Mutating a nanobody against a Ner winged helix-turn-helix protein

The site on this Ner winged helix-turn-helix DNA-binding domain-containing protein, from Oceanospirillaceae, poses a mixed chemical problem. Tyrosine rings lie among basic side chains and small polar groups, so a binder has to cover aromatic surface while replacing the water around charges and amides. All structures and binding effects described here are computed estimates, and none has been tested experimentally.

Target sequence: MSKTISAHSVQDDWSRQRVLFAVRDKGISFAELARRHGYQNPRTLYNVFYAPYPKAQKIIADFLEVNPEEIWPSRYQAGFAA

Starting nanobody: QVQLVESGGGLVQAGGSLRLSCAASGFTFPITAMHWYRQAPGKEREWVAAIIVDDGDIHYADSVKGRFTISRDNAKNTVYLQMNSLKPEDTAVYYCNVPNETEEYYFEPYWGQGTQVTVSA

Modelled complex:
Amino acid sequence: MSKTISAHSVQDDWSRQRVLFAVRDKGISFAELARRHGYQNPRTLYNVFYAPYPKAQKIIADFLEVNPEEIWPSRYQAGFAA
Amino acid sequence: QVQLVESGGGLVQAGGSLRLSCAASGFTFPITAMHWYRQAPGKEREWVAAIIVDDGDIHYADSVKGRFTISRDNAKNTVYLQMNSLKPEDTAVYYCNVPNETEEYYFEPYWGQGTQVTVSA
């Protein structure tokens, strides 16, 4: 049983701009990433910037080859295993 | 004109239930997600729940998980929040929210006017 004090705030998350630039640096637009994952409306993926959206967080993180906790530490707080 | 109209708020005793509704109208583009937020007096507005239209994915804040259920009526562009096992800590103005996202820019989301929920001990 772990008792964890989380220091992560939204300020520790990657900015929207950083995420979008990182995806484009990998060679495709954010909209194209969405289309590749079956979204009929690619704007759906942008909902990740408004509120927690685990599916989209994983899609983006997998494409960028990092853990989603690195991009949105505020969303992956202590108690993860519970 | 874009409108988000919340209803269903009220006064209820702890342990009780309320069902909130939010009707969306006047949008010229497909809605991709609908959210509930809440704001208690003296606190920042906090996210409560989301439903993603395209994939049907649903997410909740930890504080309401297991007690609140979000659902959507696609035919009417209406989202609901069923709130069970209400606690005094759930007292807040509840807001409906629809993201206004474009590919290159963040725009402020659309907000309803809110509906008051008061849970008495």

Residues are numbered sequentially along each chain, without an antibody numbering scheme. In the starting model, the nanobody's CDR1 lies against target Arg43, Thr44 and Asn47. CDR2 reaches across the target from Tyr39 to Tyr53, Pro54 and Lys55, and CDR3 covers target Arg16, Tyr46 and Tyr50. Every mutation is in the nanobody, and each trial is compared with the current lead, the best design up to that point.

Trial 1. Checked in silico, p.Ile52Phe looks like a downgrade. In CDR2, Ile52 rests against target Asn47 and Tyr53, and phenylalanine reaches the same partners. Binder Asn97 picks up target Tyr50, but Ala33 leaves target Asn47, and framework Tyr37 and Trp47 lose their contacts with the Tyr50 backbone and Ala51, respectively. The larger ring probably disturbs the neighboring fit without finding new surface. Ile52 stays.

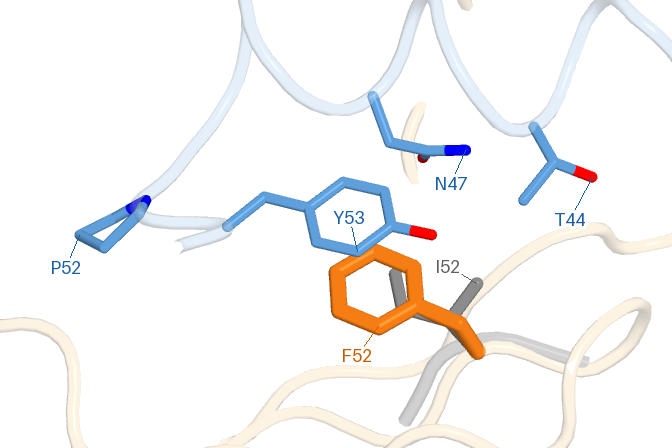
The p.Ile52Phe site near target Asn47, Pro52 and Tyr53, with the old side chain in gray, the new one in orange and target residues in blue. These views use one predicted model apiece and draw its polar contacts as dashes; the text goes by what most predictions agree on, which may be fewer bonds.

Trial 2. The affinity of p.Ile52Leu/p.Asp54Glu/p.Tyr106Arg is estimated to be far below that of the current lead. In the lead, CDR2 Asp54 hydrogen-bonds to target Thr44 and the backbone of Gln40 and Asn41, while CDR3 Tyr106 lies against target Arg16 and Tyr50. The variant cannot be placed reliably. Glutamate may overshoot those hydrogen bonds, arginine may repel Arg16, or leucine may fit differently against Tyr53, but the three effects cannot be separated.

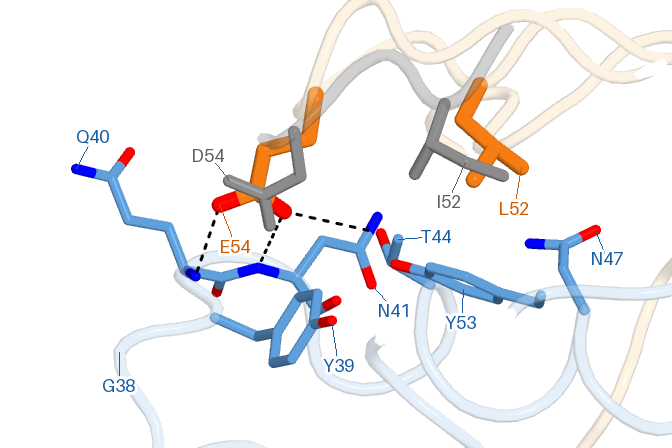
The p.Ile52Leu and p.Asp54Glu sites, with target Tyr39, Gln40, Asn41, Thr44, Asn47 and Tyr53.

Trial 3. For p.His59Phe, the model expects binding to fall. His59 of CDR2 lies over target Tyr53 and Pro54, apparently a reasonable home for a phenyl ring, yet the variant has no dependable binding mode. Perhaps this position needs some polarity along with its ring, though there are no new contacts to check that against.

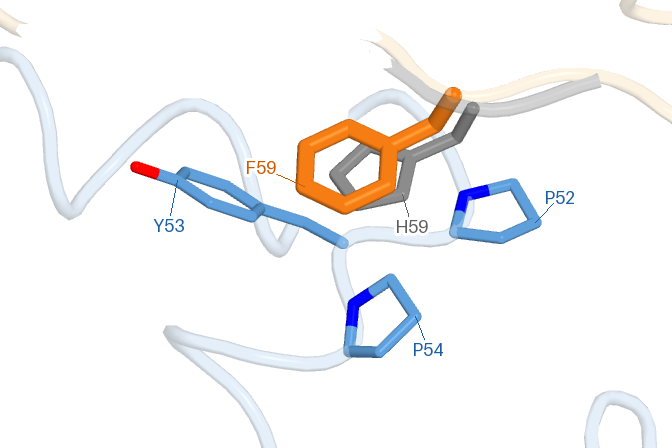
The p.His59Phe site beside target Pro52, Tyr53 and Pro54.

Trial 4. All told, p.Pro99Lys is predicted to bind about as well as the current lead. This CDR3 position touches target Tyr50 as either proline or lysine. Binder Glu101, Tyr105 and Phe107 gain packing contacts, while Tyr37 and Asn100 lose their hydrogen bonds to Tyr50. The changes seem to cancel, and the starting design remains the lead.

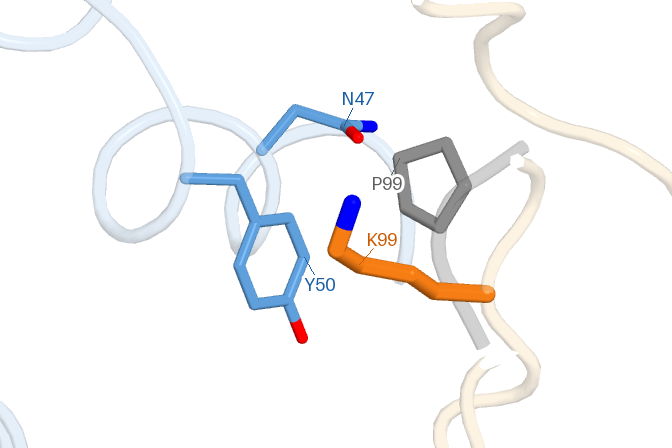
The p.Pro99Lys site with target Asn47 and Tyr50.

Trial 5. In the model, p.Ala33Pro seems to hurt binding badly. Ala33 in CDR1 sits against target Asn47, and with proline no credible complex emerges. Proline removes a backbone NH and restricts the chain's angles, so a distorted end of CDR1 is a plausible cause.

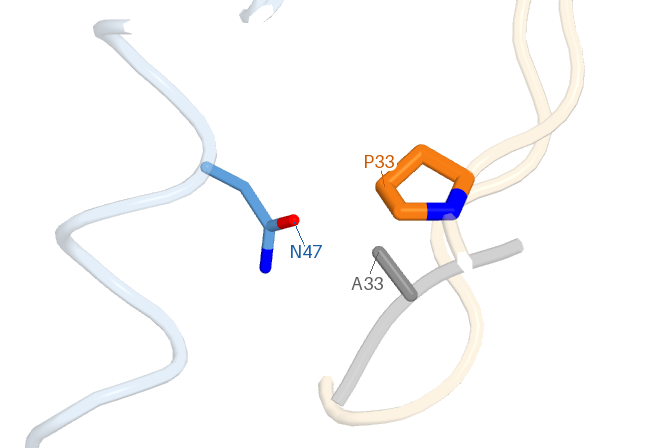
The p.Ala33Pro site next to target Asn47.

Trial 6. Computationally, p.Asp55Ala/p.Asp57Thr/p.Pro109Glu looks like a large downgrade. In CDR2, Asp55 hydrogen-bonds to target Tyr39 and Tyr53 and pairs with Lys55, while Asp57 only grazes Tyr53 and Lys55. Pro109 in CDR3 leans on target Tyr50. The variant's placement is uncertain. Removing acids near a lysine and putting a charge against a ring could both be costly, and neither is tested separately.

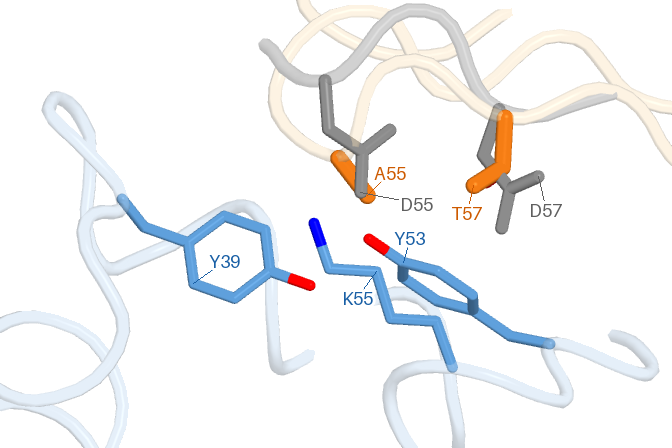
The p.Asp55Ala and p.Asp57Thr sites near target Tyr39, Tyr53 and Lys55, with the variant laid onto the earlier design's pose.

Trial 7. The affinity of p.Pro99Leu is estimated to be far higher than that of the current lead. Where proline touches only target Tyr50, leucine also reaches Tyr46 and Asn47. The nanobody shifts, bringing His35 against target Ala51 and Glu101 into a salt bridge with target Arg43, although Asp55 loses its hydrogen bond to Tyr53. Since lysine makes little difference here, the likely benefit is a branched nonpolar side chain that fits against the tyrosines. This variant becomes the lead.

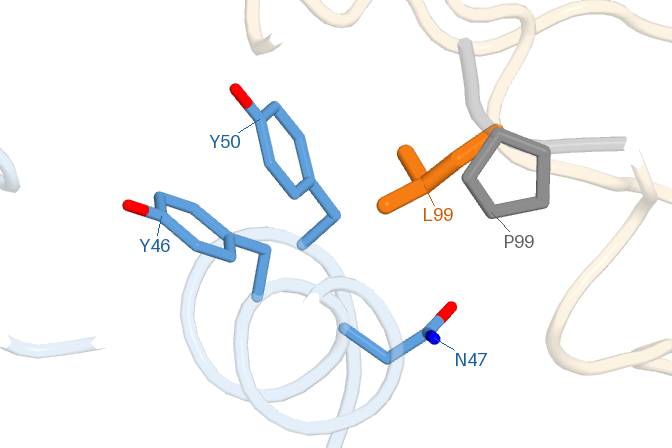
The p.Pro99Leu site with target Tyr46, Asn47 and Tyr50.

Trial 8. With p.His59Tyr, the model expects binding to rise. Tyrosine keeps histidine's contacts with target Tyr53 and Pro54, and nearby Asp57 now forms a salt bridge with target Lys55. A ring with a polar group may suit this spot better than phenylalanine does, though phenylalanine was tried before Leu99 was present and no hydrogen bond from the new hydroxyl to the target is seen. Tyr59 is carried forward alongside Leu99.

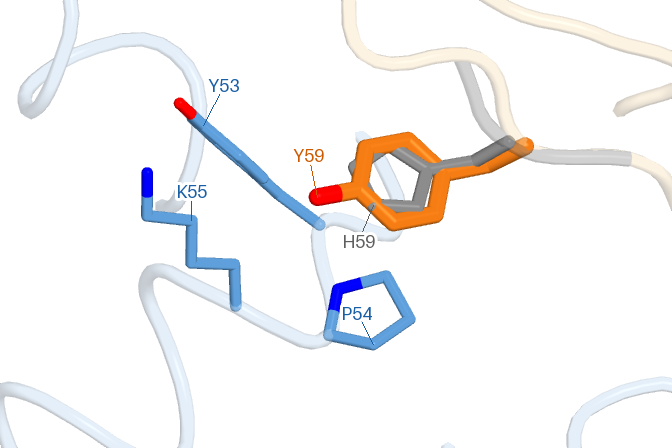
The p.His59Tyr site with target Tyr53, Pro54 and Lys55.

Trial 9. Overall, p.Ala33Lys/p.Asp57Ser/p.Pro109Glu is predicted to bind much more weakly. It puts a long cation where Ala33 just brushes target Asn47, removes the acid paired with target Lys55, and replaces the proline lying against target Tyr50. No trustworthy pose results. Glu109 also appears in trial 6, which makes it a suspect, but both times it comes with other mutations.

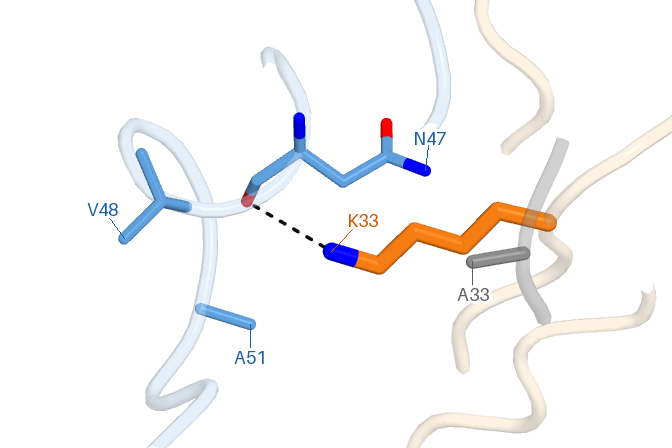
The p.Ala33Lys site near target Asn47, Val48 and Ala51.

Trial 10. By calculation, p.Phe107Val seems to hurt binding. The CDR3 phenylalanine spans target Arg43, Tyr46 and Tyr50, whereas valine reaches only Tyr50. The pose moves, Leu99 loses target Asn47, and Glu101 swaps its salt bridge from target Arg43 to Arg16. A broad ring appears better able to cover this patch, so Phe107 stays.

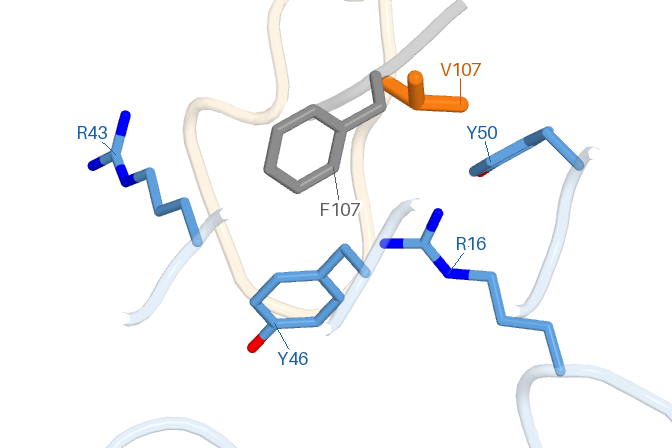
The p.Phe107Val site with target Arg16, Arg43, Tyr46 and Tyr50.

Trial 11. Examined in silico, p.Ala33Ser looks like a downgrade. Serine turns a glancing contact with target Asn47 into a hydrogen bond, and Asp54 gains one to target Thr44. The contacts do not explain the outcome, which is a reminder that an added hydrogen bond must also repay the cost of displacing water. The lead is unchanged.

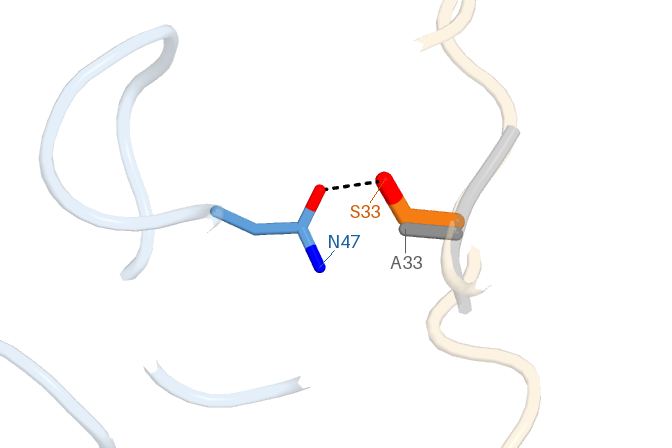
The p.Ala33Ser site beside target Asn47.

Trial 12. The estimated affinity of p.Thr32Asn/p.Glu101Trp/p.Pro109Trp is far lower than the current lead's. In CDR1, Asn32 keeps the hydrogen bond to target Asn47 but lets go of Arg43. Trp101 spreads over target Arg16, Arg43, Tyr46, Phe49 and Tyr50, while Trp109 stays on Tyr50. The pose shifts, and the salt bridges from binder positions 101 and 104 to Arg43 disappear. Wider coverage does not ensure a better fit, although no single mutation can be blamed.

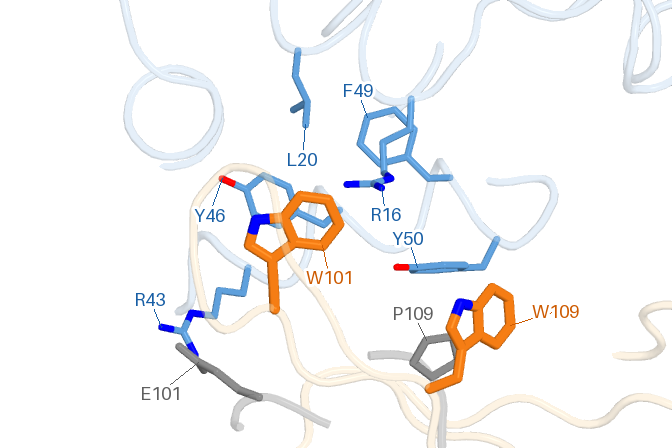
The p.Glu101Trp and p.Pro109Trp sites with target Arg16, Arg43, Tyr46, Phe49 and Tyr50, with the old binder laid onto the new pose.

Trial 13. For p.Asn100Gln, the model expects binding to hold. Neither amide makes a lasting target contact from this CDR3 position. Elsewhere, His35 gains a hydrogen bond to target Asn47, while Asp54 loosens its grip and Glu104 loses its salt bridge to target Arg43. With no net advantage, Asn100 is kept.

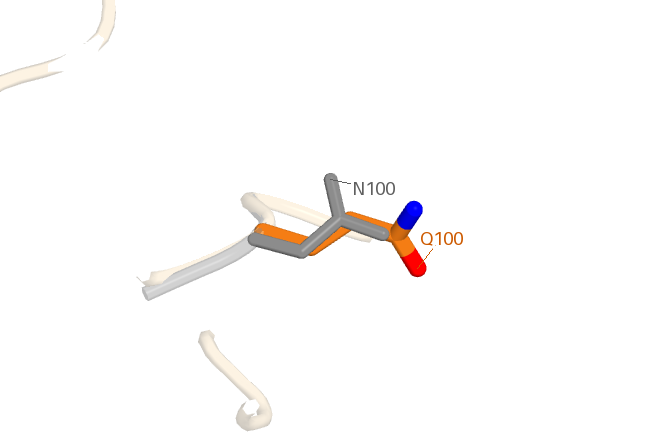
The p.Asn100Gln site, with no target residue close enough to be drawn.

Trial 14. On balance, p.Thr32Ile is predicted to bind much more weakly. Isoleucine preserves threonine's packing against target Arg43 and Thr44, but has no hydroxyl to hydrogen-bond to Asn47. Binder Pro109 also leaves target Tyr50, and new hydrogen bonds from His35, Asp54 and Tyr105 do not compensate. The simplest inference is that position 32 needs to offer Asn47 a polar partner, although trial 12 shows that this alone cannot secure a design.

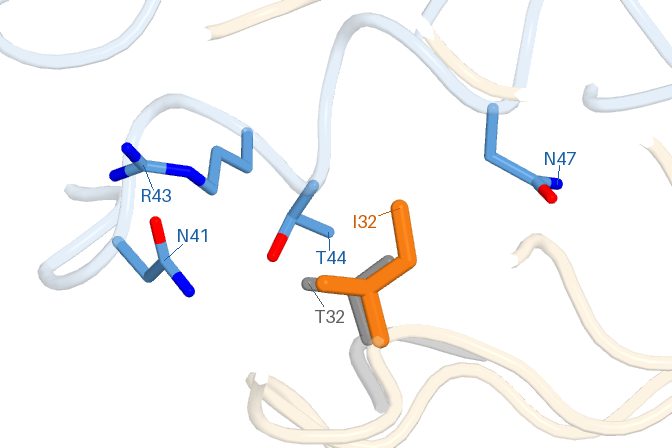
The p.Thr32Ile site with target Asn41, Arg43, Thr44 and Asn47.

Trial 15. In the calculation, p.Glu101Lys seems not to matter for binding. Glutamate forms a salt bridge with target Arg43, while lysine has no stable target contact. The Asp57 and Glu104 salt bridges also go, but Glu108 pairs with target Arg16, and the Phe107 backbone hydrogen-bonds to that same arginine. Such ion pairs appear partly interchangeable. Glu101 remains in the lead.

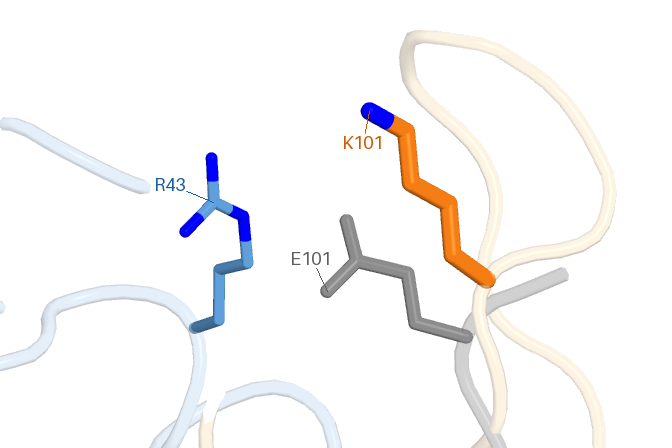
The p.Glu101Lys site near target Arg43.

Trial 16. When modeled, p.Leu99Ser looks like a large downgrade. Serine retains target Tyr50 but cannot reach Tyr46 or Asn47. The nanobody shifts, Glu101 turns back to target Arg16, and Glu104 loses target Arg43. This largely reverses the changes of trial 7 and supports the inference that leucine's nonpolar bulk helps seat CDR3.

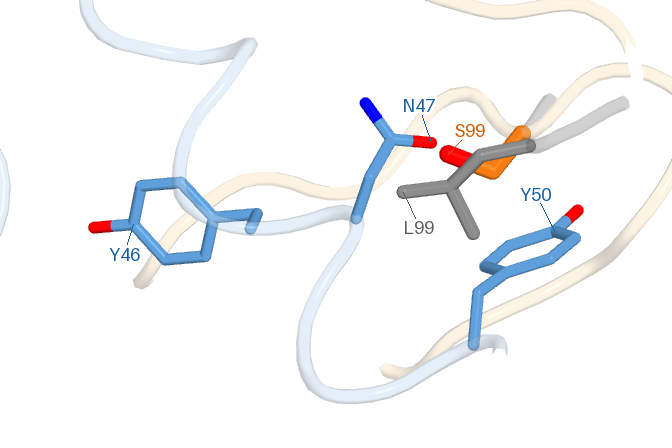
The p.Leu99Ser site with target Tyr46, Asn47 and Tyr50.

Trial 17. The affinity of p.Phe29Gly/p.Ala33Ser/p.Glu108Arg is estimated to exceed that of the current lead. Glycine gives up a marginal CDR1 contact with target Arg43, Ser33 again hydrogen-bonds to target Asn47, and CDR3 position 108 makes no persistent contact before or after. In the shifted pose, Pro30 meets Arg43, and Asp54 gains a salt bridge to Arg43 and a hydrogen bond to Thr44, while Thr32 stops packing against both. Ser33 alone is unfavorable on the same lead, so the gain presumably involves one or both of its companions, perhaps through loop shape. All three are carried forward.

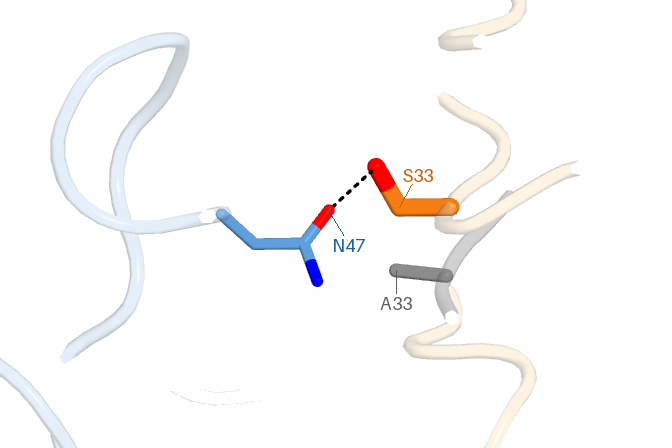
The p.Ala33Ser site in the triple variant, beside target Asn47.

Trial 18. For p.Asp54Leu/p.Tyr59Met/p.Tyr106Glu, the model expects binding to fall. Leu54 touches target Asn41 but gives up aspartate's bonds to Arg43 and Thr44, and Pro30 also leaves Arg43. Met59 covers target Tyr53, Pro54 and Lys55 as tyrosine does. Glu106 trades packing against target Arg16 for a salt bridge to it and a hydrogen bond to Tyr50. The lost polar contacts at position 54 are a plausible cause, but that mutation is not isolated. The lead stands.

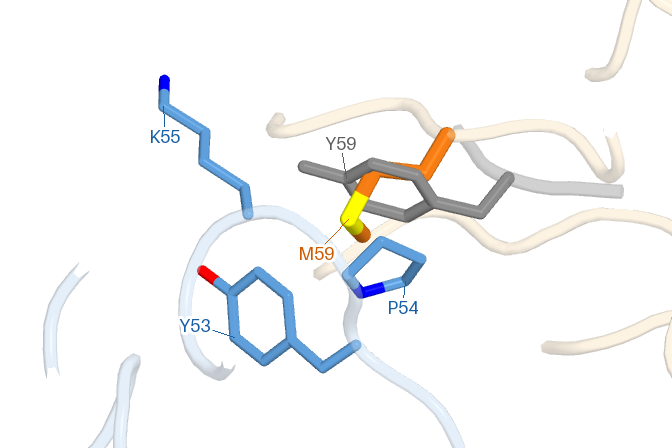
The p.Tyr59Met site with target Tyr53, Pro54 and Lys55.

The best design is the one from trial 17, which carries p.Phe29Gly/p.Ala33Ser/p.His59Tyr/p.Pro99Leu/p.Glu108Arg. Its interface is modeled with confidence, and it is predicted to bind far better than the starting nanobody.

Final sequence: QVQLVESGGGLVQAGGSLRLSCAASGFTGPITSMHWYRQAPGKEREWVAAIIVDDGDIYYADSVKGRFTISRDNAKNTVYLQMNSLKPEDTAVYYCNVLNETEEYYFRPYWGQGTQVTVSA

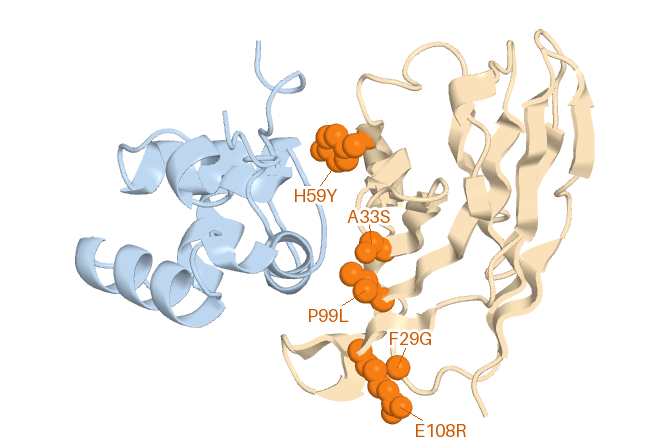
The whole final complex, with the target in pale blue, the binder in pale orange and side chains that differ from the start as orange spheres.

For this target, the predictions favor nonpolar coverage of the Tyr46 and Tyr50 patch, with leucine at binder position 99 and phenylalanine at 107. In the final pose Leu99 touches only Tyr50, while Phe107 spans Arg43, Tyr46, Asn47 and Tyr50. Over target Tyr53 and Pro54, they favor tyrosine at 59, with isoleucine kept at 52. Target Asn47 is best served by a small hydrogen-bonding side chain at 32, whereas serine at 33 is favored only together with Gly29 and Arg108. Asp54 and Asp57 complement target Arg43 and Lys55, though neither is tested alone, and the charge at 101 appears flexible. The predictions argue against shrinking 99 or 107, phenylalanine at 52 or 59, isoleucine at 32 and proline at 33, and against judging a mutation only by the contacts it adds.